# A nanobody against a SOUL heme-binding protein

The starting design is a 116-residue nanobody that rests against a helix and neighboring loops of a SOUL heme-binding protein from Chlorobiaceae. The structures and binding effects described here are believable, but all come from computation and none from measurement.

Target sequence, possibly a single domain: MSGFLLAGCSVVGKRSADEPSFTLQKKDGVFEVRHYGRTVYAETVVDGAYAKTSGVAFSRLAGYIFGKNRAKQKIPMTAPVLQEPVSLKIPMTAPVLQEKKGDGWLMSFVMPDGSRLETLPEPLDPAVKLREAEGRSVAVIGYAGLHSEKNIRKYAGLLKEWIGKKGYRAISEPRAASYDPPWTIPFLRRNEVQIDVE

Starting nanobody: EVQLVESGGGLVQAGGSLRLSCAASGSISSMVVVGWYRQAPGKQRVVVASIFNDDYTKYSNSVKGRFTISRDNAKNTVYLQMNSLKPEDTAVYYCWLLGPSGLQYWGQGTQVTVSS

The predicted pose of the binder on its target:
């Protein structure tokens, strides 16, 4: 009886959120270049060290997607009020993005494909901002293991080197992307560093 | 690790009331949001009510004005007071917590049945 037991190793950390759509432009082992279309982010900046800021930032953004928001009311009374609050299975976006910003860290959740600023509800927390980005090419390095500032710096360095060797030009700072919940066994975690390129 | 145990479900006549409780084995005051979901037979699990770490509450339109979510952080317990119950409220009700690291906790659920 061959084959049907080969997957005895369980993958811990099932993903419960949709990922943004992209077109793959290049793949080279753990390196990729992807084109992401127009995207809306919910973002917040928290001053301080990486380890001390991520929980605060996550709480703000999760609050937004779980109901600390208000439907836009400048549209006629016949405009739909957001009634069904939530797909029950997707409490948070994937990936969660983090980027060094001055003396702090920016955290971003990716809004679902097709989201637009004018249709998304307004954040109740003034520290949460919505931002729309146009289509862009993104260089990516994938890695497993702990999602730490040390690893983010290491893999950003490797990605910058690869970008240069392939003739791309970096046009953004590095951002970390975390696809898995924190209880995922470290060597099974899917992490990335991303840099916009042209 | 947080475990959740719901109680307070049962059979009730339309127009009646029930109070659901959800006892957590750990602190709920640090959670981003705590809430109640329900799943009617053949339907998807949907949110009913949420209470956030700053006590902001949000209700689905179908229960607004009839249900009240609350919590007691000292007892690590979340409540759902359900008044003016309708047959359409018949479902399995689940307690749910979201931690600051993104970890989710679900209870096993408690059946609520509203007879006409």
């Amino acid at each position: 009886m061959s084959g049907f037991l080969l997957a005895g190793c369980s993958v811990v950390g099932k993903r419960s959120a949709d990922e943004p759509s992209f077109t793959l432009q290049k793949k080279d082992g753990v390196f990729e270049v992807r084109h992401y279309g127009r995207t809306v982010y919910a973002e917040t900046v928290v001053d301080g060290a990486y380890a001390k800021t991520s929980g605060v930032a996550f709480s703000r953004l999760a609050g937004y997607i779980f109901g600390k928001n208000r439907a836009k009311q400048k549209i006629p009374m016949t405009a739909p009020v957001l009634q069904e609050p939530v797909s029950l299975k997707i409490p948070m976006t994937a990936p969660v993005l983090q980027e060094k910003k001055g003396d702090g860290w920016l955290m971003s959740f990716v809004m679902p494909d097709g989201s637009r600023l004018e249709t998304l509800p307004e954040p109740l927390d003034p520290a949460v901002k919505l931002r729309e980005a146009e289509g862009r090419s993104v260089a990516v390095i994938g890695y497993a293991g702990l999602h730490s500032e040390k690893n983010i710096r290491k893999y950003a360095g490797l990605l910058k080197e690869w970008i240069g060797k392939k003739g791309y030009r970096a046009i953004s700072e590095p951002r970390a992307a975390s696809y898995d919940p924190p209880w995922t066994i470290p060597f099974l975690r899917r992490n990335e560093v991303q840099i916009d390129v042209e | 690790e947080v475990q959740l145990v719901e109680s307070g479900g049962g059979l009730v006549q339309a127009g009646g009331s029930l109070r659901l409780s959800c006892a957590a084995s750990g602190s709920i005051s640090s959670m981003v949001v705590v809430g109640w979901y329900r799943q009617a037979p053949g339907k998807q699990r949907v949110v009913v009510a949420s209470i956030f770490n700053d006590d902001y509450t949000k209700y689905s339109n179908s229960v607004k004005g009839r249900f009240t979510i609350s919590r007691d952080n000292a007892k690590n317990t979340v409540y759902l007071q359900m008044n003016s119950l309708k047959p359409e409220d018949t479902a399995v009700y689940y307690c749910w917590l979201l931690g600051p690291s993104g970890l989710q906790y679900w209870g096993q659920g408690t059946q609520v049945t509203v007879s006409s």

Numbering runs sequentially along each chain, without an antibody scheme. The binder's CDR1 loop lies on the target helix around Phe58, Ser59 and Ala62. CDR2 covers the helix's end and the following loop, up to Lys68, while CDR3 reaches the target's Phe66, Pro182 and Trp183.

## CDR3 and the helix beside it

What happens with isoleucine in place of Leu103? This CDR3 leucine lies against the target's Trp183. Predicted affinity is about the same, and the change is not kept. The pose shifts, but isoleucine still meets Trp183, apparently serving as an equivalent hydrophobic partner.

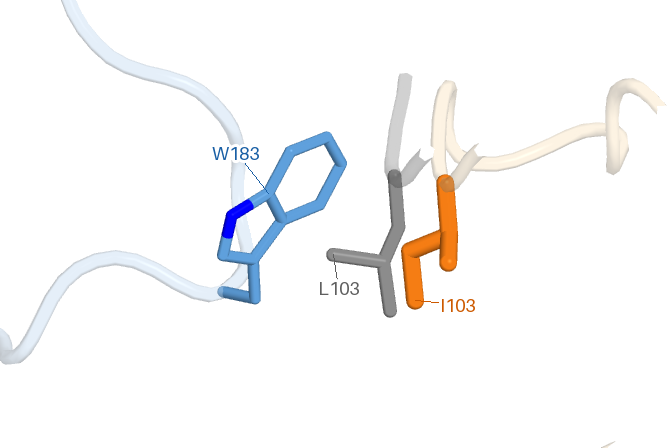
Isoleucine in place of Leu103 near the target's Trp183, with the old side chain gray, the new one orange and the target blue. Dashes in these pictures mark polar contacts in a single prediction; the text counts only contacts that most of the models share.

How about arginine in place of both Phe52 and Leu103? Phe52, in CDR2, covers the target's Gly63, Phe66, Gly67 and Lys68, while Leu103 meets Trp183. Predicted affinity is far lower, and no reliable pose emerges. A positive charge near Lys68 may be unwelcome, though either change could be responsible.

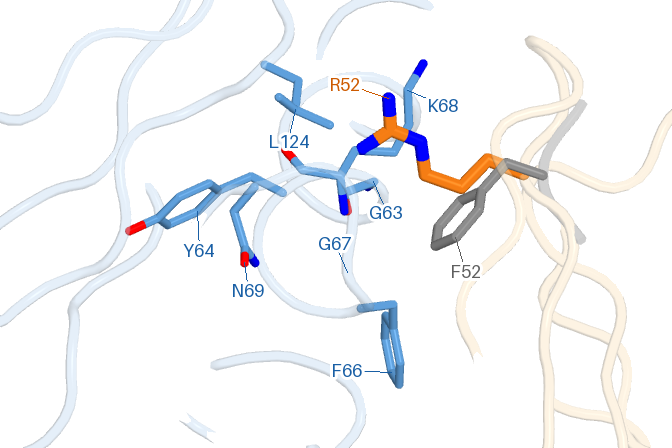
Arginine in place of Phe52, overlaid on the earlier pose, with the target's Gly63 through Asn69 region and Leu124.

What does glutamine in place of Pro100 do? The proline, in CDR3, only grazes the target's Phe58. This variant has higher predicted affinity and becomes the best design so far. In a shifted pose, Gln100 hydrogen-bonds to the target's Ser59, while the binder's Ser101 eases away from Pro182. Glutamine probably helps by offering a polar group that proline lacks, and it may also free the loop's backbone.

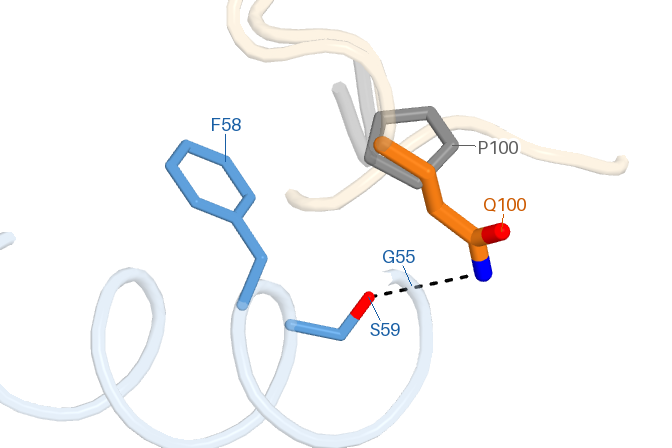
Glutamine in place of Pro100, with the target's Gly55, Phe58 and Ser59.

Next door, what about alanine in place of Ser101 and asparagine in place of Gly102? The serine brushes the target's Pro182, and the glycine its Phe58. Predicted affinity is lower, so neither stays. The pose moves, bringing Ala101 against Pro182 and Asn102 against the target's Met92. New contacts need not be gains: these may come at the expense of a better fit.

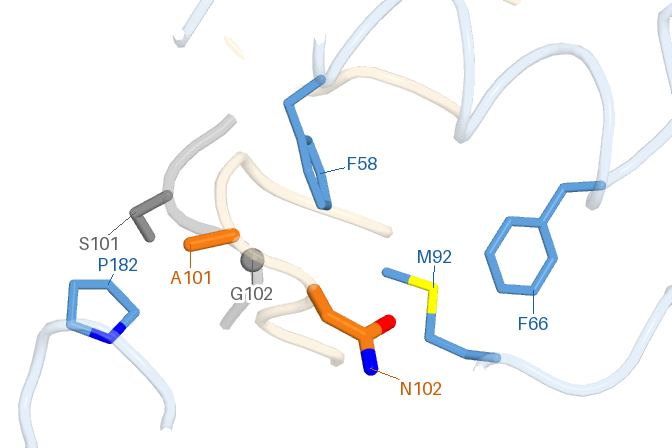
Alanine in place of Ser101 and asparagine in place of Gly102, with the target's Phe58, Phe66, Met92 and Pro182.

## Around the target's Phe66

What comes of isoleucine in place of Val33 and leucine in place of the binder's Lys58? Val33, in CDR1, touches the target's Phe66. The lysine, in CDR2, rests on Gly67 and hydrogen-bonds to the backbone of Asn69. Together the changes give higher predicted affinity, and both enter the best design so far.

Ile33 stays on Phe66 and Leu58 on Gly67, although the hydrogen bond goes and the shifted pose takes the binder's Phe52 off Gly67. Isoleucine may cover the aromatic ring more fully, and leucine removes a positive charge near the target's Lys68. Their contributions cannot be separated.

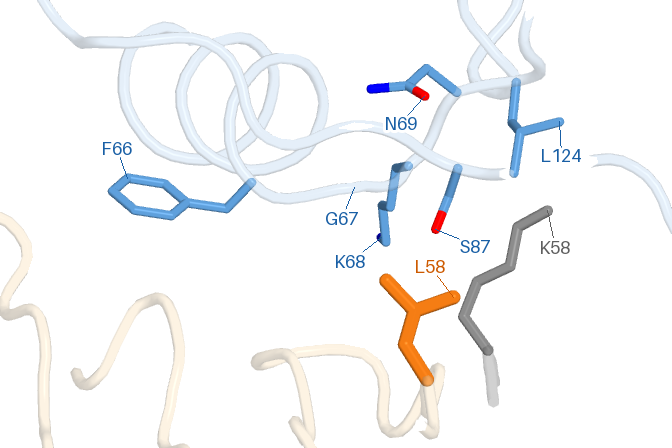
Leucine in place of the binder's Lys58, with the target's Phe66 through Asn69, Ser87 and Leu124.

How does the binder fare with tyrosine in place of Val32 and asparagine in place of Leu58? The valine sits on the target's Phe58 and Ser59, and the leucine on Gly67. The result is much lower predicted affinity, without a dependable pose. Tyrosine may be too bulky so close to the helix, and asparagine gives up a nonpolar surface.

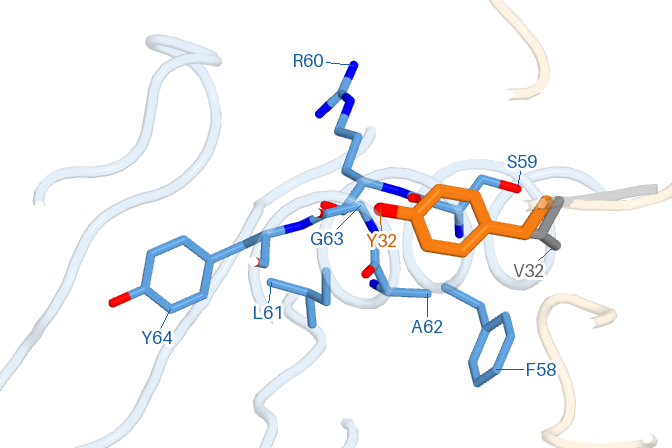
Tyrosine in place of Val32, overlaid on the earlier pose, with the target's Phe58 through Tyr64.

And tyrosine in place of Phe52, with tryptophan in place of Tyr105? Phe52 now touches the target's Gly63, Phe66 and Lys68, whereas Tyr105, in CDR3, has no lasting contact. Predicted affinity is far lower. Tyr52 still meets Gly63 and Lys68 but trades packing on Phe66 for a hydrogen bond to its backbone. The binder's Leu58 reaches Ser87, and Trp105 stays clear of the target. The hydrogen bond may be poor compensation for lost aromatic packing, though tryptophan could also disturb the loop.

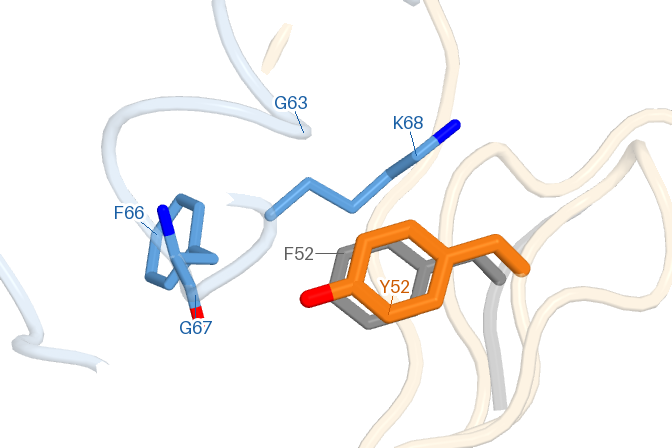
Tyrosine in place of Phe52, with the target's Gly63, Phe66, Gly67 and Lys68.

What follows from leucine in place of Trp96 and isoleucine in place of Tyr105? Trp96, at the base of CDR3, presses on the target's Phe66, while Tyr105 makes no regular contact. Again predicted affinity is much lower. The pose changes, and neither new residue holds on to the target. Leucine is probably too small to stand in for the broad tryptophan ring, but Tyr105 may also be supporting CDR3.

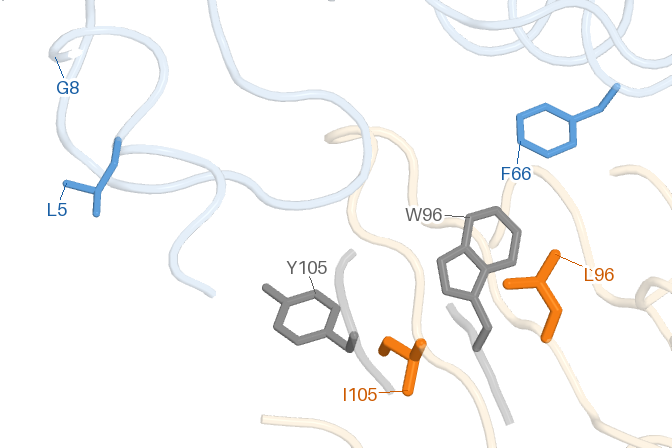
Leucine in place of Trp96 and isoleucine in place of Tyr105, with the target's Leu5, Gly8 and Phe66.

## The CDR3 tip and its neighbors

What is the effect of arginine in place of Ser101? In the best design so far, this serine touches the target's Trp183 and hydrogen-bonds to it. Predicted affinity hardly moves, and serine stays. Arginine leans on Pro182 instead, which suggests that the hydrogen bond is dispensable and that a long, flexible side chain has room here.

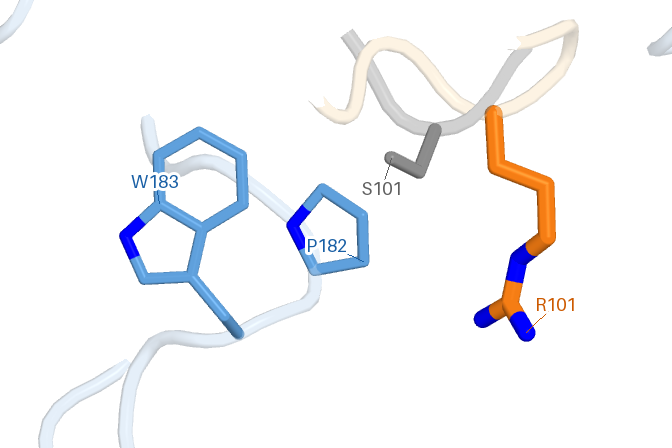
Arginine in place of Ser101, with the target's Pro182 and Trp183.

What about histidine in place of Val32 and isoleucine in place of Gly99? Val32 contacts the target's Phe58 and Ser59, and Gly99, in CDR3, skims Phe58. The pair leaves predicted affinity far lower and the pose uncertain. Like tyrosine earlier, histidine may crowd the helix, and branched isoleucine may not suit the loop's shape.

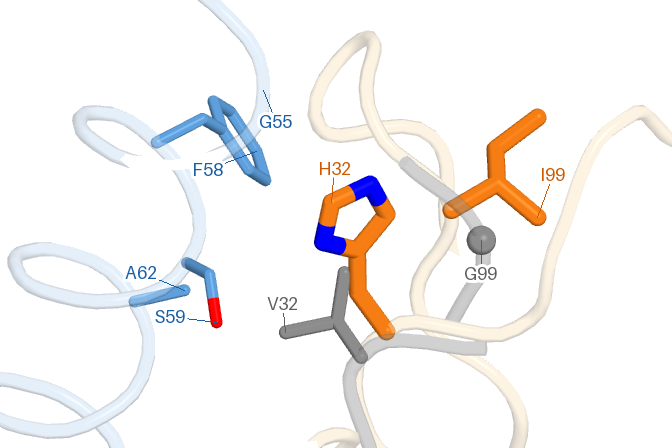
Histidine in place of Val32 and isoleucine in place of Gly99, with the target's Gly55, Phe58, Ser59 and Ala62.

How does aspartate in place of Gly102 do alone? The glycine lies just within reach of the target's Phe58. Lower predicted affinity is the answer. As with asparagine, the pose shifts and the new side chain lands on the target's Met92. Polar side chains of this size seem to fit poorly among these nonpolar neighbors.

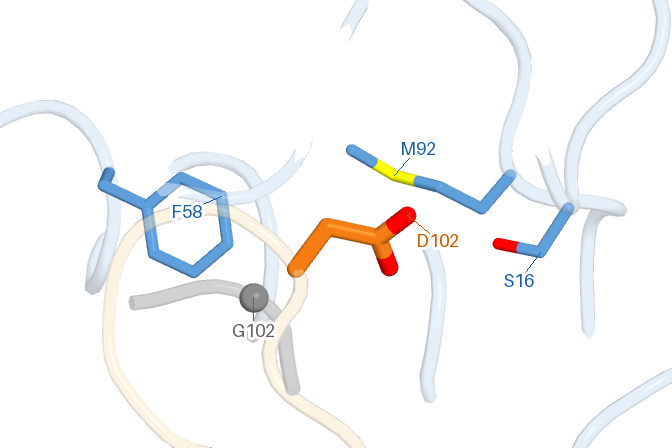
Aspartate in place of Gly102, with the target's Ser16, Phe58 and Met92.

## The target's Lys68 and Trp183

What happens with glutamate in place of Asp54? This CDR2 aspartate forms a salt bridge with the target's Lys68. Predicted affinity is far lower, and the binder has no trustworthy placement. The charge is unchanged, so the likely problem is geometry: an extra methylene may misplace the carboxylate or unsettle the CDR2 turn.

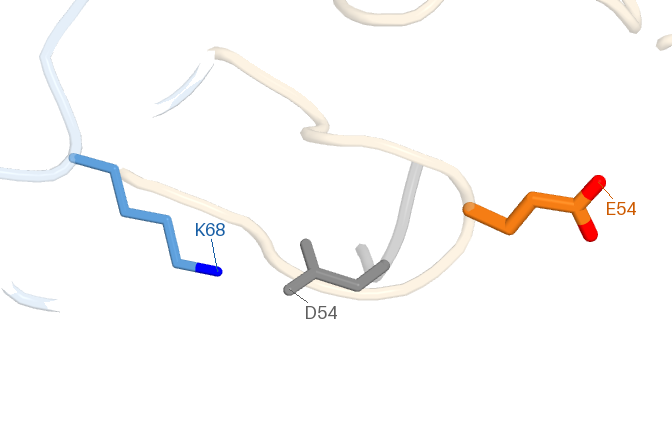
Glutamate in place of Asp54, with the target's Lys68.

Back in CDR3, what do asparagine in place of Gly99 and glutamine in place of Leu103 bring? The glycine makes glancing contact with the target's Phe58, and the leucine rests on Trp183. Predicted affinity is higher, making this the best design so far, with both changes carried forward. Asn99 still only grazes Phe58, and Gln103 remains on Trp183, so the contacts do not explain the gain. Neither change can take the credit alone.

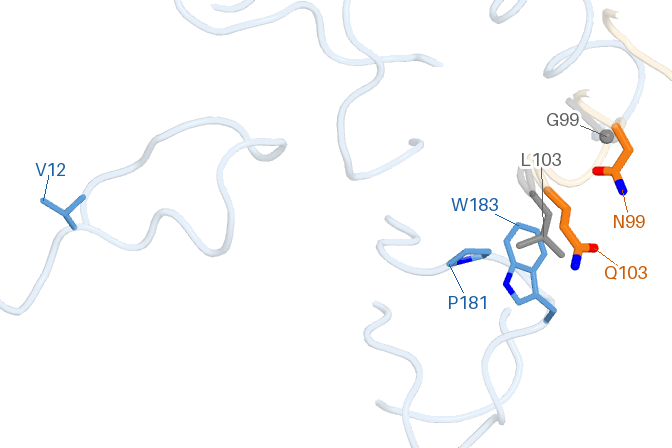
Asparagine in place of Gly99 and glutamine in place of Leu103, with the target's Val12, Pro181 and Trp183.

What about alanine in place of Gly102? The glycine now lightly touches both Phe58 and Trp183 on the target. Predicted affinity is essentially level, so glycine remains. Alanine's methyl group settles against both rings, and the binder's Gln100 regains its hydrogen bond to Ser59, with no clear net benefit. There seems to be room for a methyl where asparagine and aspartate fit badly.

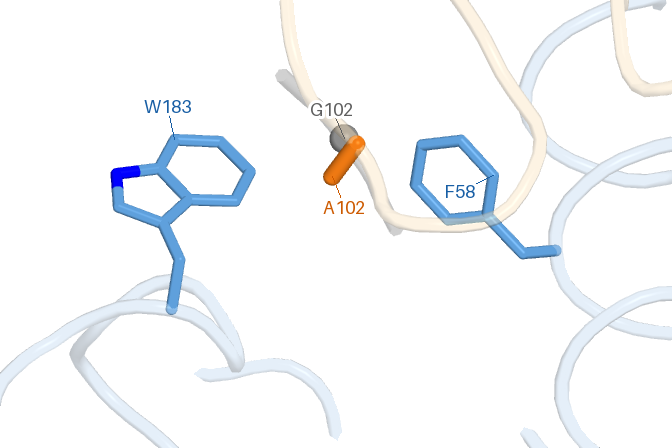
Alanine in place of Gly102, with the target's Phe58 and Trp183.

## Along the target helix

What results from lysine in place of Tyr56 and proline in place of Leu98? Tyr56, in CDR2, lies against the target's Lys68 and Leu124, while Leu98, in CDR3, spans Phe58 and Phe66. This variant's predicted affinity is much lower, and its pose is unresolved. Lysine would put like charges together, and proline could sacrifice packing and bend the loop. Either might be enough.

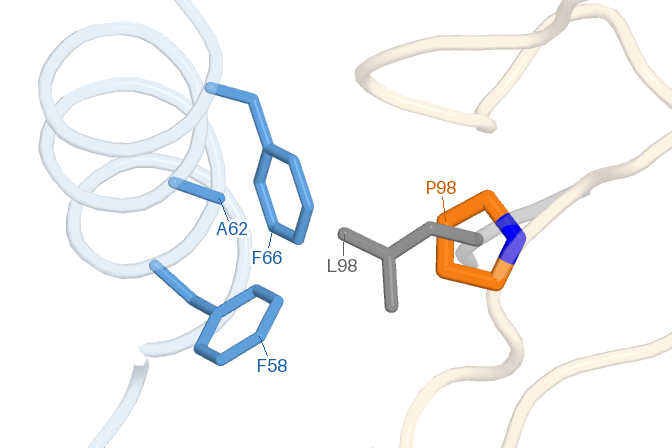
Proline in place of Leu98, overlaid on the earlier pose, with the target's Phe58, Ala62 and Phe66.

How does isoleucine in place of Phe52 fare by itself? The ring it replaces contacts the target's Gly63, Phe66 and Lys68. Predicted affinity is far lower, with no convincing pose. Being hydrophobic is apparently not enough. A flat ring can probably lie close over Gly63, which has no side chain, in a way that branched isoleucine cannot.

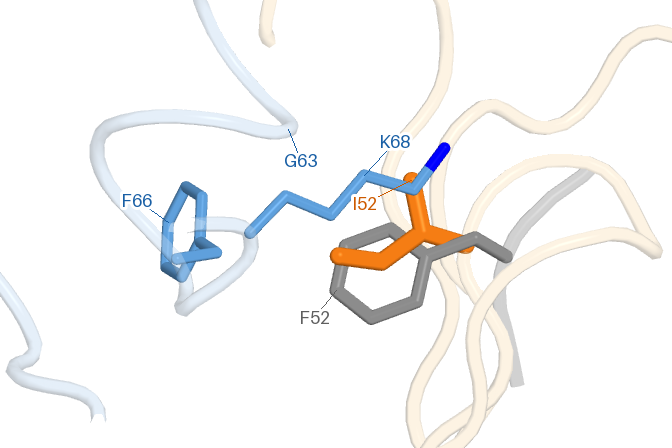
Isoleucine in place of Phe52, overlaid on the earlier pose, with the target's Gly63, Phe66 and Lys68.

And aspartate in place of Phe52, with phenylalanine in place of Ser101? Phe52 covers that same patch, and Ser101 now rests on the target's Pro182. The outcome is far lower predicted affinity and no reliable placement. Aspartate might attract Lys68, but it cannot replace the ring's packing. Losing Phe52 is the likelier cause, since every variant without it has fared badly.

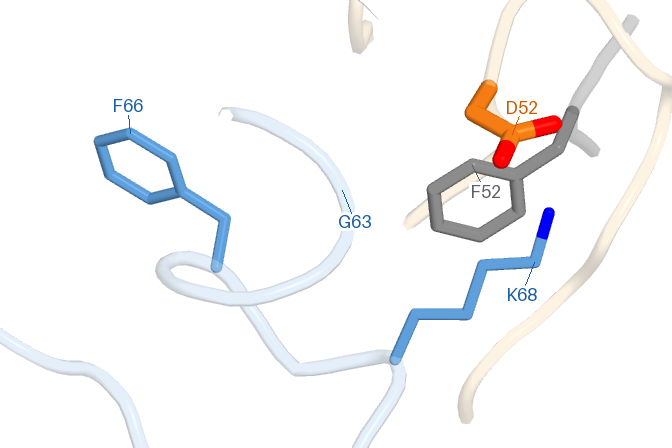
Aspartate in place of Phe52, with the target's Gly63, Phe66 and Lys68.

What does isoleucine in place of Val32 do? At this point the valine sits on the target's Ser59. Predicted affinity is lower, and valine stays. Ile32 reaches Phe58 as well as Ser59, and the binder's Ser101 picks up Trp183, but its Leu98 comes off Phe58. Even one extra carbon seems to displace a neighbor, consistent with the larger losses in the tyrosine and histidine variants.

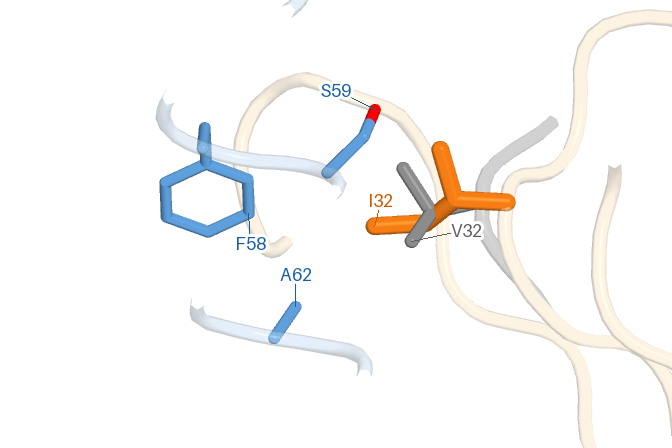
Isoleucine in place of Val32, with the target's Phe58, Ser59 and Ala62.

## The resulting design

The best design overall carries Ile33, Leu58, Asn99, Gln100 and Gln103. Its predicted affinity is far higher than the starting design's, and its modelled interface is moderately confident.

Final nanobody: EVQLVESGGGLVQAGGSLRLSCAASGSISSMVIVGWYRQAPGKQRVVVASIFNDDYTLYSNSVKGRFTISRDNAKNTVYLQMNSLKPEDTAVYYCWLLNQSGQQYWGQGTQVTVSS

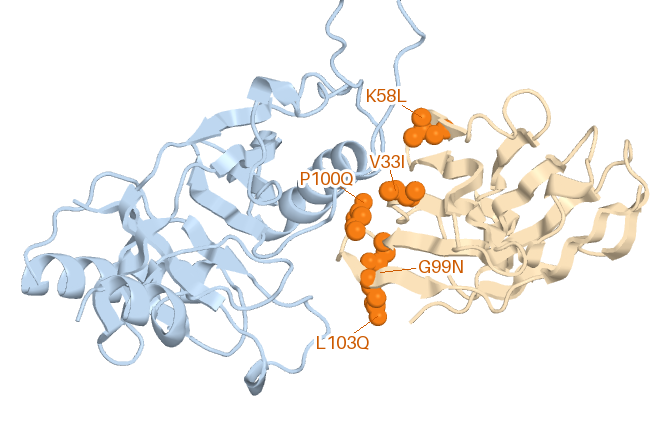
The whole final complex, with the target pale blue, the binder pale orange and side chains that differ from the start as orange spheres.

## What this target wants

The predictions favor a hydrophobic cluster around the target's Phe66, built from the binder's Ile33, Phe52, Trp96 and Leu98. Position 52 appears to need phenylalanine specifically. The support for the other three is less direct, since they only changed in pairs. Beside this cluster, the target's Lys68 favors the short acidic Asp54, with Tyr56 alongside and Leu58 over Gly67.

Space along the helix looks tight, favoring valine at binder position 32 and glycine or alanine at 102. The rest of the CDR3 tip accepts polar residues: Asn99, serine or arginine at 101, Gln103 on the target's Trp183, and Gln100, which ends up against Gly55 and reaches Ser59 in some models.

The predictions argue against replacing Phe52, lengthening Asp54, enlarging Val32 or putting a larger polar side chain at 102. They also counsel caution about stripping hydrophobic bulk from around the target's Phe66 or placing positive charge near its Lys68.